Scientist: The target is a DnaJ-like protein from Cytophagales: MEFEAYLRLKKIDPQTFSTVDPDRYAEWKALFITMHPESFTAQKKFLVNEIRRRYHLKEDVSKPQ

The starting binder is an antibody Fv: VH: QVQLVQSGAEVKKPGSSVKVSCKASGGTFGDDDVSWVRQAPGQGLEWMGWIFPSDGSANYAQKFQGRVIITADESSNTAYMELNSLKSEDTAVYYCAKEVYLYDSSSSYVSADAMDIWGQGTMVTVSS VL: DIVLTQTPLSLPVSLGDQASISCRSSQSLLNSDGNTYLHWYLQKPGQSPKLLIYKVSNRASGVPDRFSGSGSGTDFTLKISRVEAEDLGVYFCSQSANGEYTTFGAGTKLELK

Backbone model:
């Protein structure tokens, strides 16, 4: 599984994550390719939700309500 | 526009449990988190925890860790908060709130976890 | 936990007055993403809380421009330029700086003299 596909599965916007937090993105990508995605999720578990809540992937994010 | 509709008021005895429901109507939770917040009579707001209904992951305030269970059923668009081992100090109005991601006009990405849509509240009274 | 201290706890006003409410945080609310996650809510009597201001200074939809938020780091202020009757109620600040937990201030009751 590619890292960006993993991020989308976790509802994390890969473009926003890489643009706003490039150092963390690079660190996560480098670690991700060394292990199974489930092991990556287990190691990062609380941080995955923090990153999702900050860089949330939504179908329509163009306008506030 | 989505609305959050909560279950009705409950009267409980000390030591029992309560489970409050929160249903999304006129829409879905939309991959947004749902928070639970309570308010004792004449008191301020107290955050209890949130759930991400899409995958069922939840996080709880330390004060409630071990007594609260927050769950969601995507098929029914309903979130639940269960509080166990009730005490008289758990007498409060319990709110659910949908956290929304608000456009940040200073950037091109959505970031915010403010609670924009609130349920009507559920009064839970704990008395012997 | 991050503690939010609101002052004053009660703010008596006359209609048309300017009002100012303070929220002080026990630690910085700046996230590593460069945003400051400090929000304001208004709860009118008998109603659910309503979002007023998000991320320090952004007004929620439908909130009049007489409401403004400011501040940075640990010190934040909500101002109302001309208090109207519909503004009466309890104002809460909240924070979600680390994305895992939310805390609320104790509230400031805006009430008529």
């Amino acid at each position: 599984m590619e890292f960006e596909a993993y991020l989308r599965l976790k509802k994390i916007d890969p473009q926003t994550f890489s643009t706003v937090d490039p150092d963390r993105y690079a660190e996560w990508k480098a670690l991700f390719i060394t292990m199974h995605p489930e092991s990556f999720t287990a190691q990062k578990k609380f941080l995955v939700n923090e990153i999702r809540r900050r860089y949330h992937l939504k179908e329509d994010v163009s306008k506030p309500q | 526009q989505v609305q959050l509709v909560q279950s009705g008021a409950e009267v409980k005895k000390p030591g029992s449990s309560v489970k409050v429901s929160c249903k999304a109507s006129g829409g879905t939770f939309g991959d947004d988190d749902v928070s639970w917040v309570r308010q004792a009579p004449g008191q301020g707001l107290e955050w209890m925890g949130w759930i991400f209904p899409s995958d069922g992951s939840a996080n709880y305030a330390q004060k409630f860790q071990g007594r609260v269970i927050i769950t969601a059923d995507e098929s029914s668009n309903t979130a639940y908060m269960e509080l166990n081992s009730l005490k008289s100090e758990d007498t409060a109005v319990y709110y659910c709130a949908k956290e929304v991601y608000l456009y940040d006009s200073s950037s091109s990405y959505v970031s915010a976890d403010a609670m924009d849509i609130w349920g009507q509240g559920t009064m839970v009274t704990v008395s012997s | 936990d991050i503690v939010l201290t609101q002052t004053p706890l009660s703010l008596p006003v006359s209609l048309g007055d300017q009002a100012s409410i303070s929220c002080r945080s026990s630690q910085s609310l700046l996230n590593s993403d460069g945003n400051t996650y400090l929000h304001w809510y208004l709860q009118k009597p008998g109603q659910s809380p309503k979002l007023l201001i998000y991320k320090v200074s952004n007004r929620a939809s439908g909130v009049p421009d007489r409401f403004s938020g400011s501040g940075s780091g640990t010190d934040f202020t909500l101002k109302i330029s001309r208090v109207e009757a519909e503004d009466l109620g309890v104002y809460f600040c909240s924070q979600s700086a680390n994305g895992e937990y939310t805390t609320f201030g104790a509230g400031t009751k805006l009430e008529l003299k």

Where does it sit?

Colleague: On a mostly helical, basic surface around the target's Arg52, Arg53 and Arg54. Binder residues are marked VH or VL and numbered sequentially along each chain; unmarked residues are the target's. Nobody has measured binding here: every structure and outcome is a computed prediction.

Scientist: The first step is VH F52E, replacing a CDR-H2 ring that rests against Lys11 and Arg52. Is predicted binding weaker or stronger?

Colleague: Weaker, most likely, and the pose becomes uncertain. A complementary charge apparently cannot replace a ring lying against those long side chains.

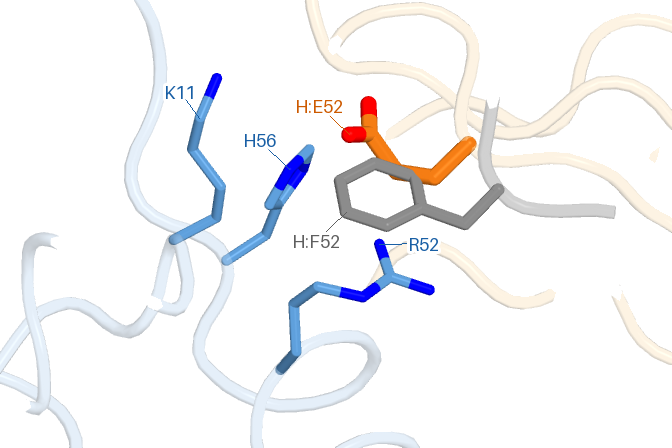
VH F52E beside Lys11, Arg52 and His56, with the old side chain gray, the new one orange and target residues blue. Each close-up shows one of several predicted models, with close polar atoms joined by dashes; some don't hold up in repeat predictions, and the text doesn't count them.

Scientist: VH Val110 only grazes Arg54. Is V110R bad news for predicted binding?

Colleague: Neither good nor bad. The arginine lands near Lys58, a like charge, at no evident cost. We keep the starting sequence as parent.

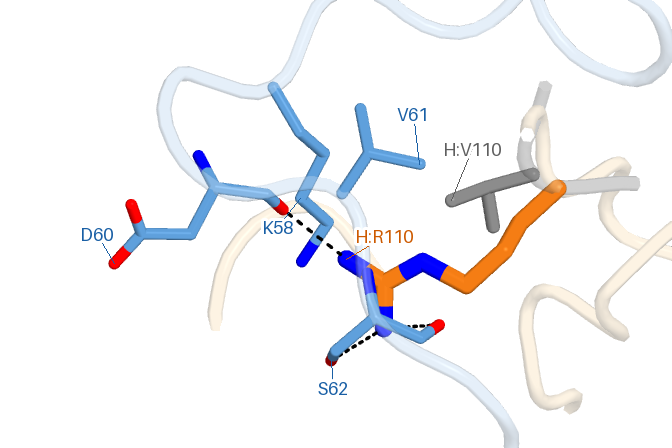
VH V110R with Lys58, Asp60, Val61 and Ser62.

Scientist: VH Tyr109 lies against Thr16 and Val20, and VH Ser111 brushes Arg54. What is the predicted effect of Y109Q with S111V?

Colleague: Neutral, so neither stays. The glutamine just reaches Thr16 and the valine has no steady partner. Those contacts may matter little here, or the edits may offset each other.

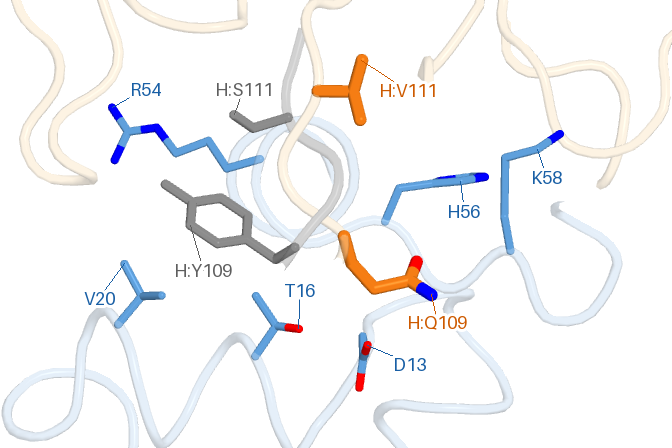
VH Y109Q and S111V with Thr16, Val20 and Arg54.

Scientist: Would VH W50Y hurt, given that the tryptophan presses against Asn49 and Arg53?

Colleague: No, it is predicted to help, and it enters the parent sequence. Tyrosine touches the same residues. The smaller ring may fit more easily, but the contacts don't explain the gain.

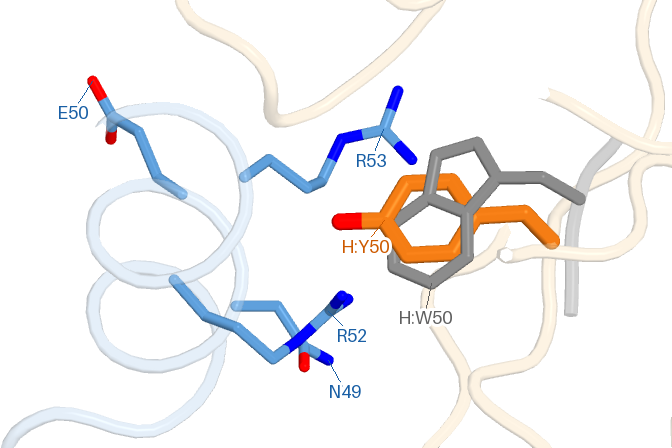
VH W50Y with Asn49, Glu50, Arg52 and Arg53.

Scientist: VH Glu99 forms a salt bridge with Arg53, while VH Tyr101 hydrogen-bonds to His56 and leans on it and Lys58. Does E99T with Y101N improve predicted affinity?

Colleague: No, it is poorer, with no dependable pose. Losing the charge, the ring or both could be responsible.

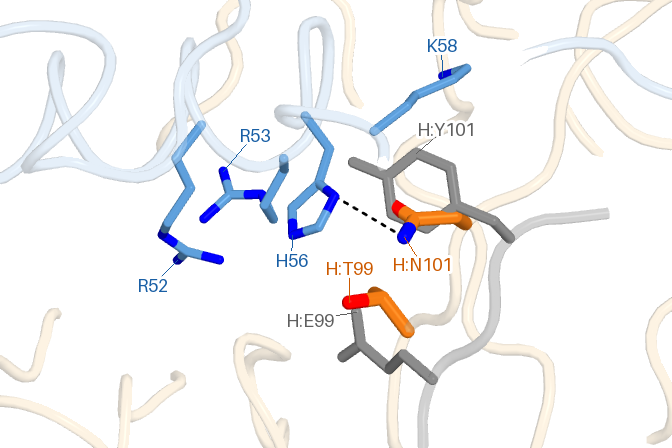
VH E99T and Y101N with Arg52, Arg53, His56 and Lys58.

Scientist: Take VH D33E, S57D and D113L together. Asp33 bridges to Arg52 and Arg53, Ser57 hydrogen-bonds to Asn49, and Asp113 bridges to Arg53 and Arg54. Is modelled binding weaker or stronger?

Colleague: Probably weaker. The binder can't be placed reliably, and this step cannot single out a cause.

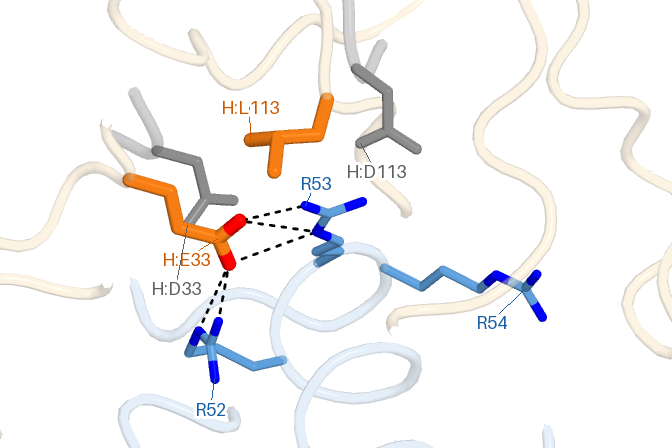
VH D33E and D113L with Arg52, Arg53 and Arg54.

Scientist: Is VH D33G alone bad news, removing the acid that pairs with Arg52 and Arg53?

Colleague: Yes, it is predicted to be. Glycine makes no lasting contact. VH Asp55 picks up Arg52, but apparently cannot substitute for one carboxylate serving both arginines.

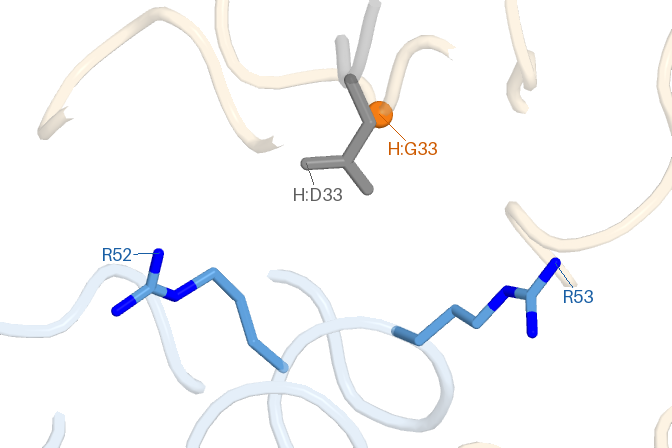
VH D33G with Arg52 and Arg53.

Scientist: VH Asn59 rests on Phe46 and hydrogen-bonds to Asn49. What is the predicted effect of N59G?

Colleague: Negative. Both contacts vanish. VH Tyr50 gains a hydrogen bond to Asn49, but that presumably leaves the lost packing uncompensated.

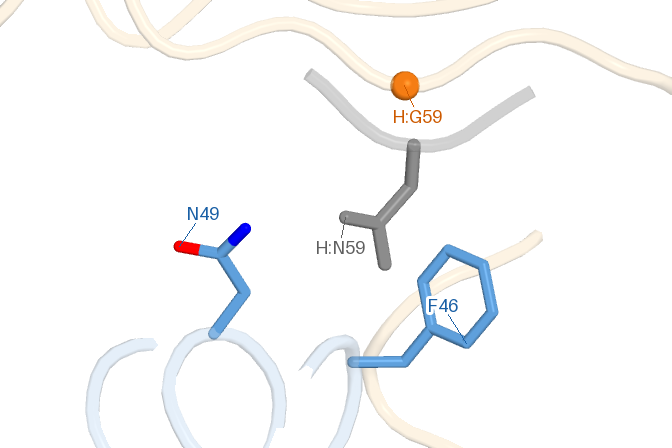
VH N59G with Phe46 and Asn49.

Scientist: Would VH D113L by itself hurt? The aspartate has salt bridges to Arg53 and Arg54.

Colleague: No, it is expected to help, and joins the parent sequence. Leucine lies against Arg53 and the pose shifts. VH Asn59 bonds to the Phe46 backbone and VH Tyr103 reaches His56 and Lys58, while VL Tyr37 and Ser96 release Arg54. With other acids nearby, Arg53 may benefit more from nonpolar cover. The earlier triple's loss therefore probably involves D33E or S57D.

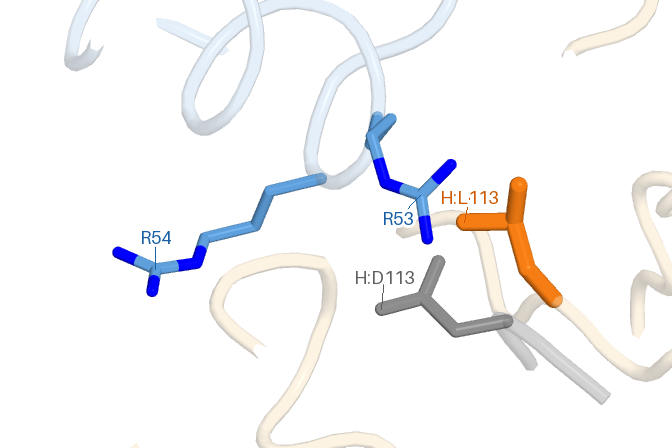
VH D113L with Arg53 and Arg54.

Scientist: Now VH F52W, VH Y103D and VL Y54W. VH Phe52 touches Arg52, VH Tyr103 bonds to His56 and touches Lys58, and VL Tyr54, in the framework, has no steady contact. Is predicted affinity better?

Colleague: Yes, and all three are carried forward. VH Trp52 spans Lys10, Lys11 and Arg52, VH Asp103 pairs with Lys58, and VH Asp55 gains a salt bridge to Lys10. VL Trp54 still has no regular partner. The broader VH ring and the charge pairs are plausible contributors, though no edit is isolated.

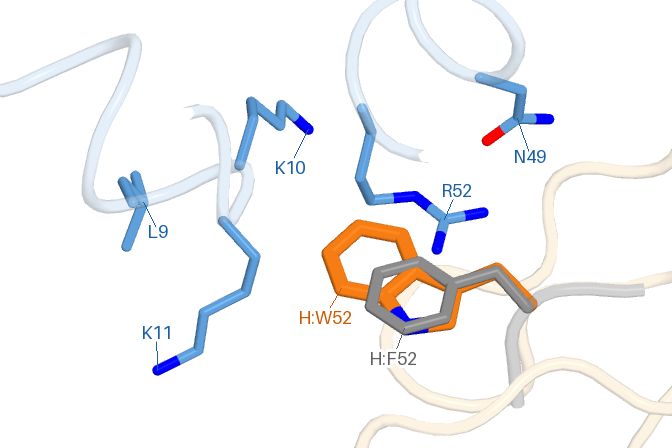
VH F52W with Lys10, Lys11 and Arg52.

Scientist: VL Gly99 makes a backbone hydrogen bond with Arg53. With G99A, is predicted binding weaker or stronger?

Colleague: It is predicted to be much weaker. The bond survives and the methyl meets Glu50, but the pose moves: VH Asp31 loses its bridge to Lys11 and VH Trp52 leaves Lys10. This part of CDR-L3 may need glycine's small size or backbone freedom.

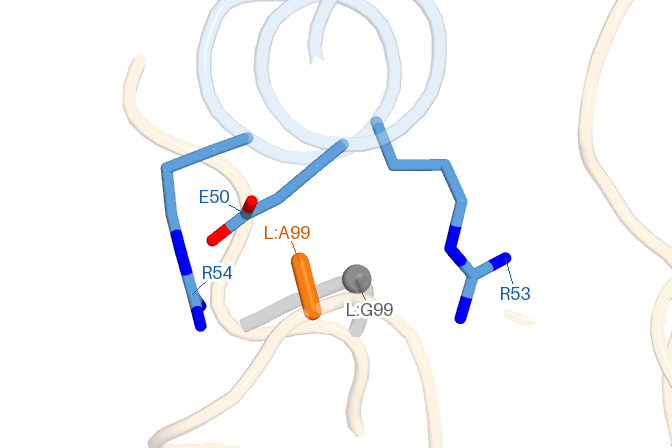
VL G99A with Glu50, Arg53 and Arg54.

Scientist: VH Asp33 still bridges to Arg52 and Arg53, and also nestles against the latter. Is D33I bad news?

Colleague: Very bad, by the prediction, and no trustworthy pose emerges. As with glycine, the likely problem is that both arginines lose a countercharge.

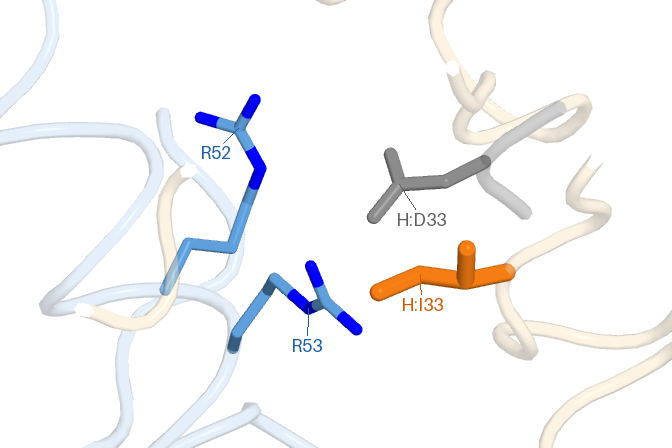
VH D33I with Arg52 and Arg53.

Scientist: What is the predicted effect of VH W52D, where the ring covers Lys10, Lys11 and Arg52?

Colleague: Strongly negative. Aspartate does form a salt bridge with Arg52, but the pose shifts and VH Asp31 and Asp55 lose their lysine partners. Together with F52E, this suggests that surface area matters more here than charge.

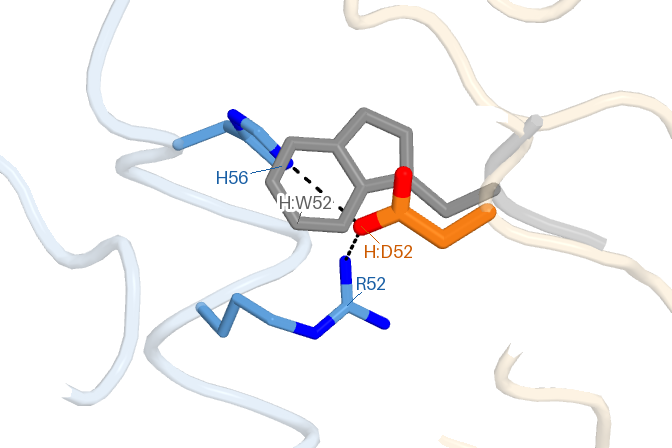
VH W52D with Arg52 and His56, the old binder overlaid on the new pose.

Scientist: Would VH W52D with VL N98Y hurt? Besides the ring over Lys10, Lys11 and Arg52, that replaces an asparagine that touches Arg54 and shares a backbone hydrogen bond with it.

Colleague: Yes, it is predicted to hurt badly. In a shifted pose, the aspartate pairs with Arg52 and the tyrosine only skims Glu50 and Arg54. W52D alone does similar damage, so we learn little about N98Y except that it offers no rescue.

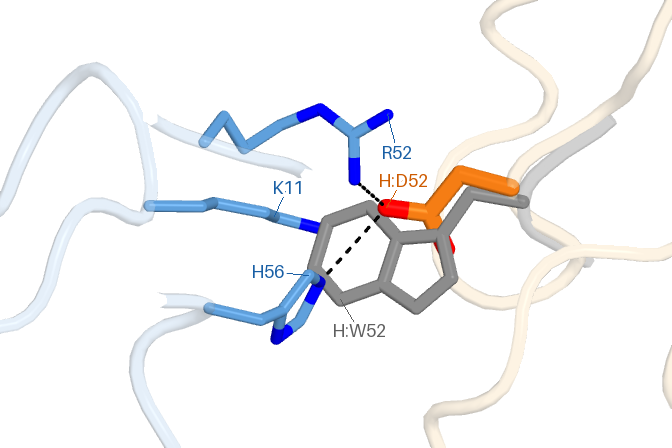
VH W52D with Lys11, Arg52 and His56, the old binder superimposed on the new pose.

Scientist: VH Ser57 hydrogen-bonds to Asn49, and VH Val110 lightly touches Thr16, Arg54, Tyr55 and Lys58. Does S57V with V110Y give better predicted affinity?

Colleague: Yes, and both enter the parent sequence. Valine sits against Lys45, Phe46 and Asn49, with a backbone hydrogen bond to Asn49. Tyrosine settles against Val20, Arg54 and Tyr55. Both seem to fill out loosely packed edges, so the credit can't be divided.

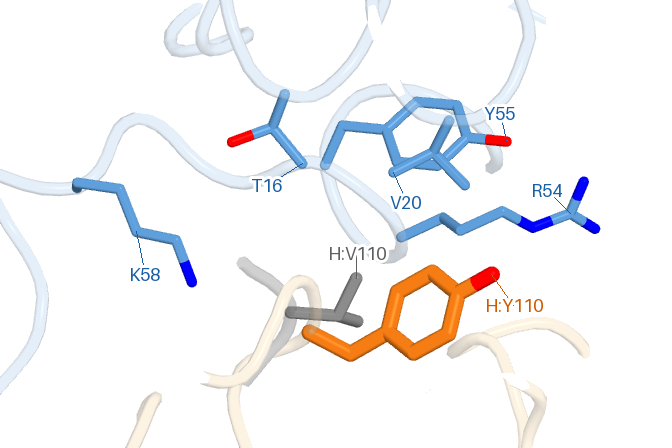
VH V110Y with Thr16, Val20, Arg54, Tyr55 and Lys58.

Scientist: VH Ser111 grazes Lys58 and Val61, and VL Gly99 has its backbone bond with Arg53. Is computed binding weaker or stronger for VH S111N with VL G99F?

Colleague: Far weaker, most likely. The asparagine finds no stable partner. Phenylalanine keeps the bond and touches Arg53 and Arg54, but VH Tyr109 loses Val20 and VH Tyr110 loses Tyr55. Given G99A, I suspect the glycine replacement, though S111N may contribute.

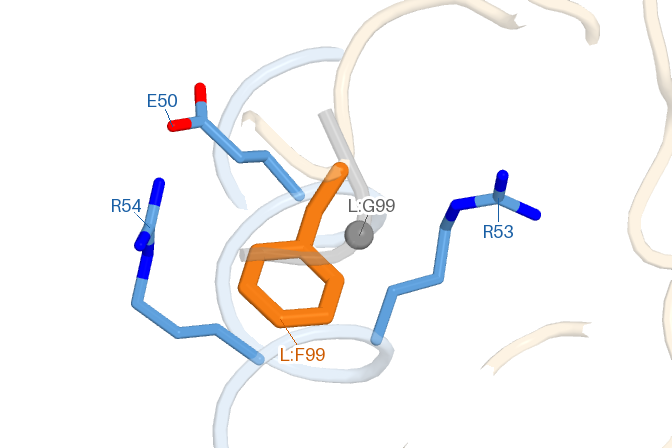
VL G99F with Glu50, Arg53 and Arg54.

Scientist: VH Tyr50 rests on Asn49 and Arg53, and VH Leu102 brushes Val61 and Ser62. Is Y50W with L102P bad news?

Colleague: Yes, the predicted loss is large. Tryptophan keeps both neighbors and proline has no steady contact. The pose shifts, separating VH Asp55 from Lys10 and VH Val57 from Lys45. Reversing the helpful W50Y probably costs something, and proline may distort CDR-H3.

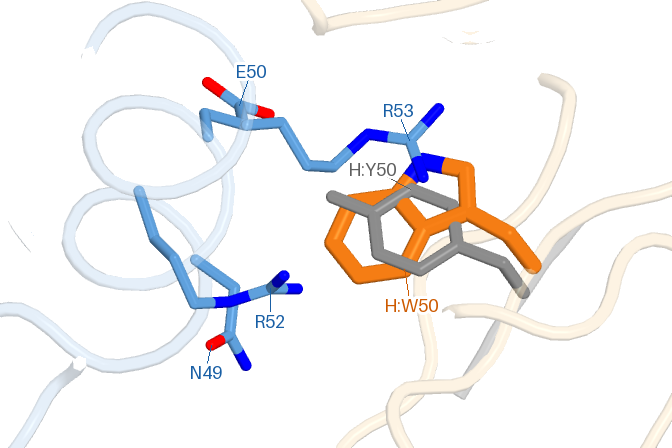
VH Y50W with Asn49, Glu50, Arg52 and Arg53.

Scientist: Which design comes out best?

Colleague: The one carrying VH W50Y, F52W, S57V, Y103D, V110Y and D113L, plus VL Y54W. It is predicted to bind far better than the start, with a confidently modelled interface: VH: QVQLVQSGAEVKKPGSSVKVSCKASGGTFGDDDVSWVRQAPGQGLEWMGYIWPSDGVANYAQKFQGRVIITADESSNTAYMELNSLKSEDTAVYYCAKEVYLDDSSSSYYSALAMDIWGQGTMVTVSS VL: DIVLTQTPLSLPVSLGDQASISCRSSQSLLNSDGNTYLHWYLQKPGQSPKLLIWKVSNRASGVPDRFSGSGSGTDFTLKISRVEAEDLGVYFCSQSANGEYTTFGAGTKLELK

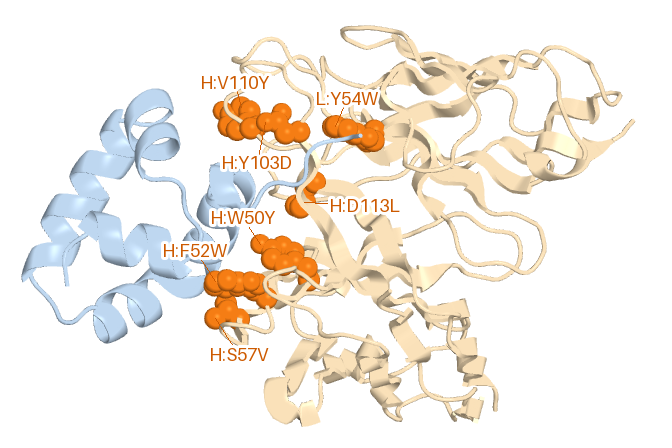
The final complex, with the target pale blue, the binder pale orange and side chains that differ from the start as orange spheres.

Scientist: So what does this target want from a binder?

Colleague: The predictions favor a few well-placed acids surrounded by close packing. At the center, that means VH Asp33 between Arg52 and Arg53, with VH Glu99 probably supporting it. They favor a large aromatic at VH 52 across Lys10, Lys11 and Arg52, tyrosine at VH 50, and leucine at VH 113 against Arg53. VH Asn59 suits Phe46 and Asn49, and VL 99 does best as glycine. VH Val57, Asp103 and Tyr110 also belong to improved designs, but only appear alongside other edits.

Avoid removing the acid at VH 33, putting one at VH 52, trimming VH 59 to glycine or enlarging VL 99. Even on this basic surface, an extra salt bridge can be worth less in the predictions than the packing it replaces.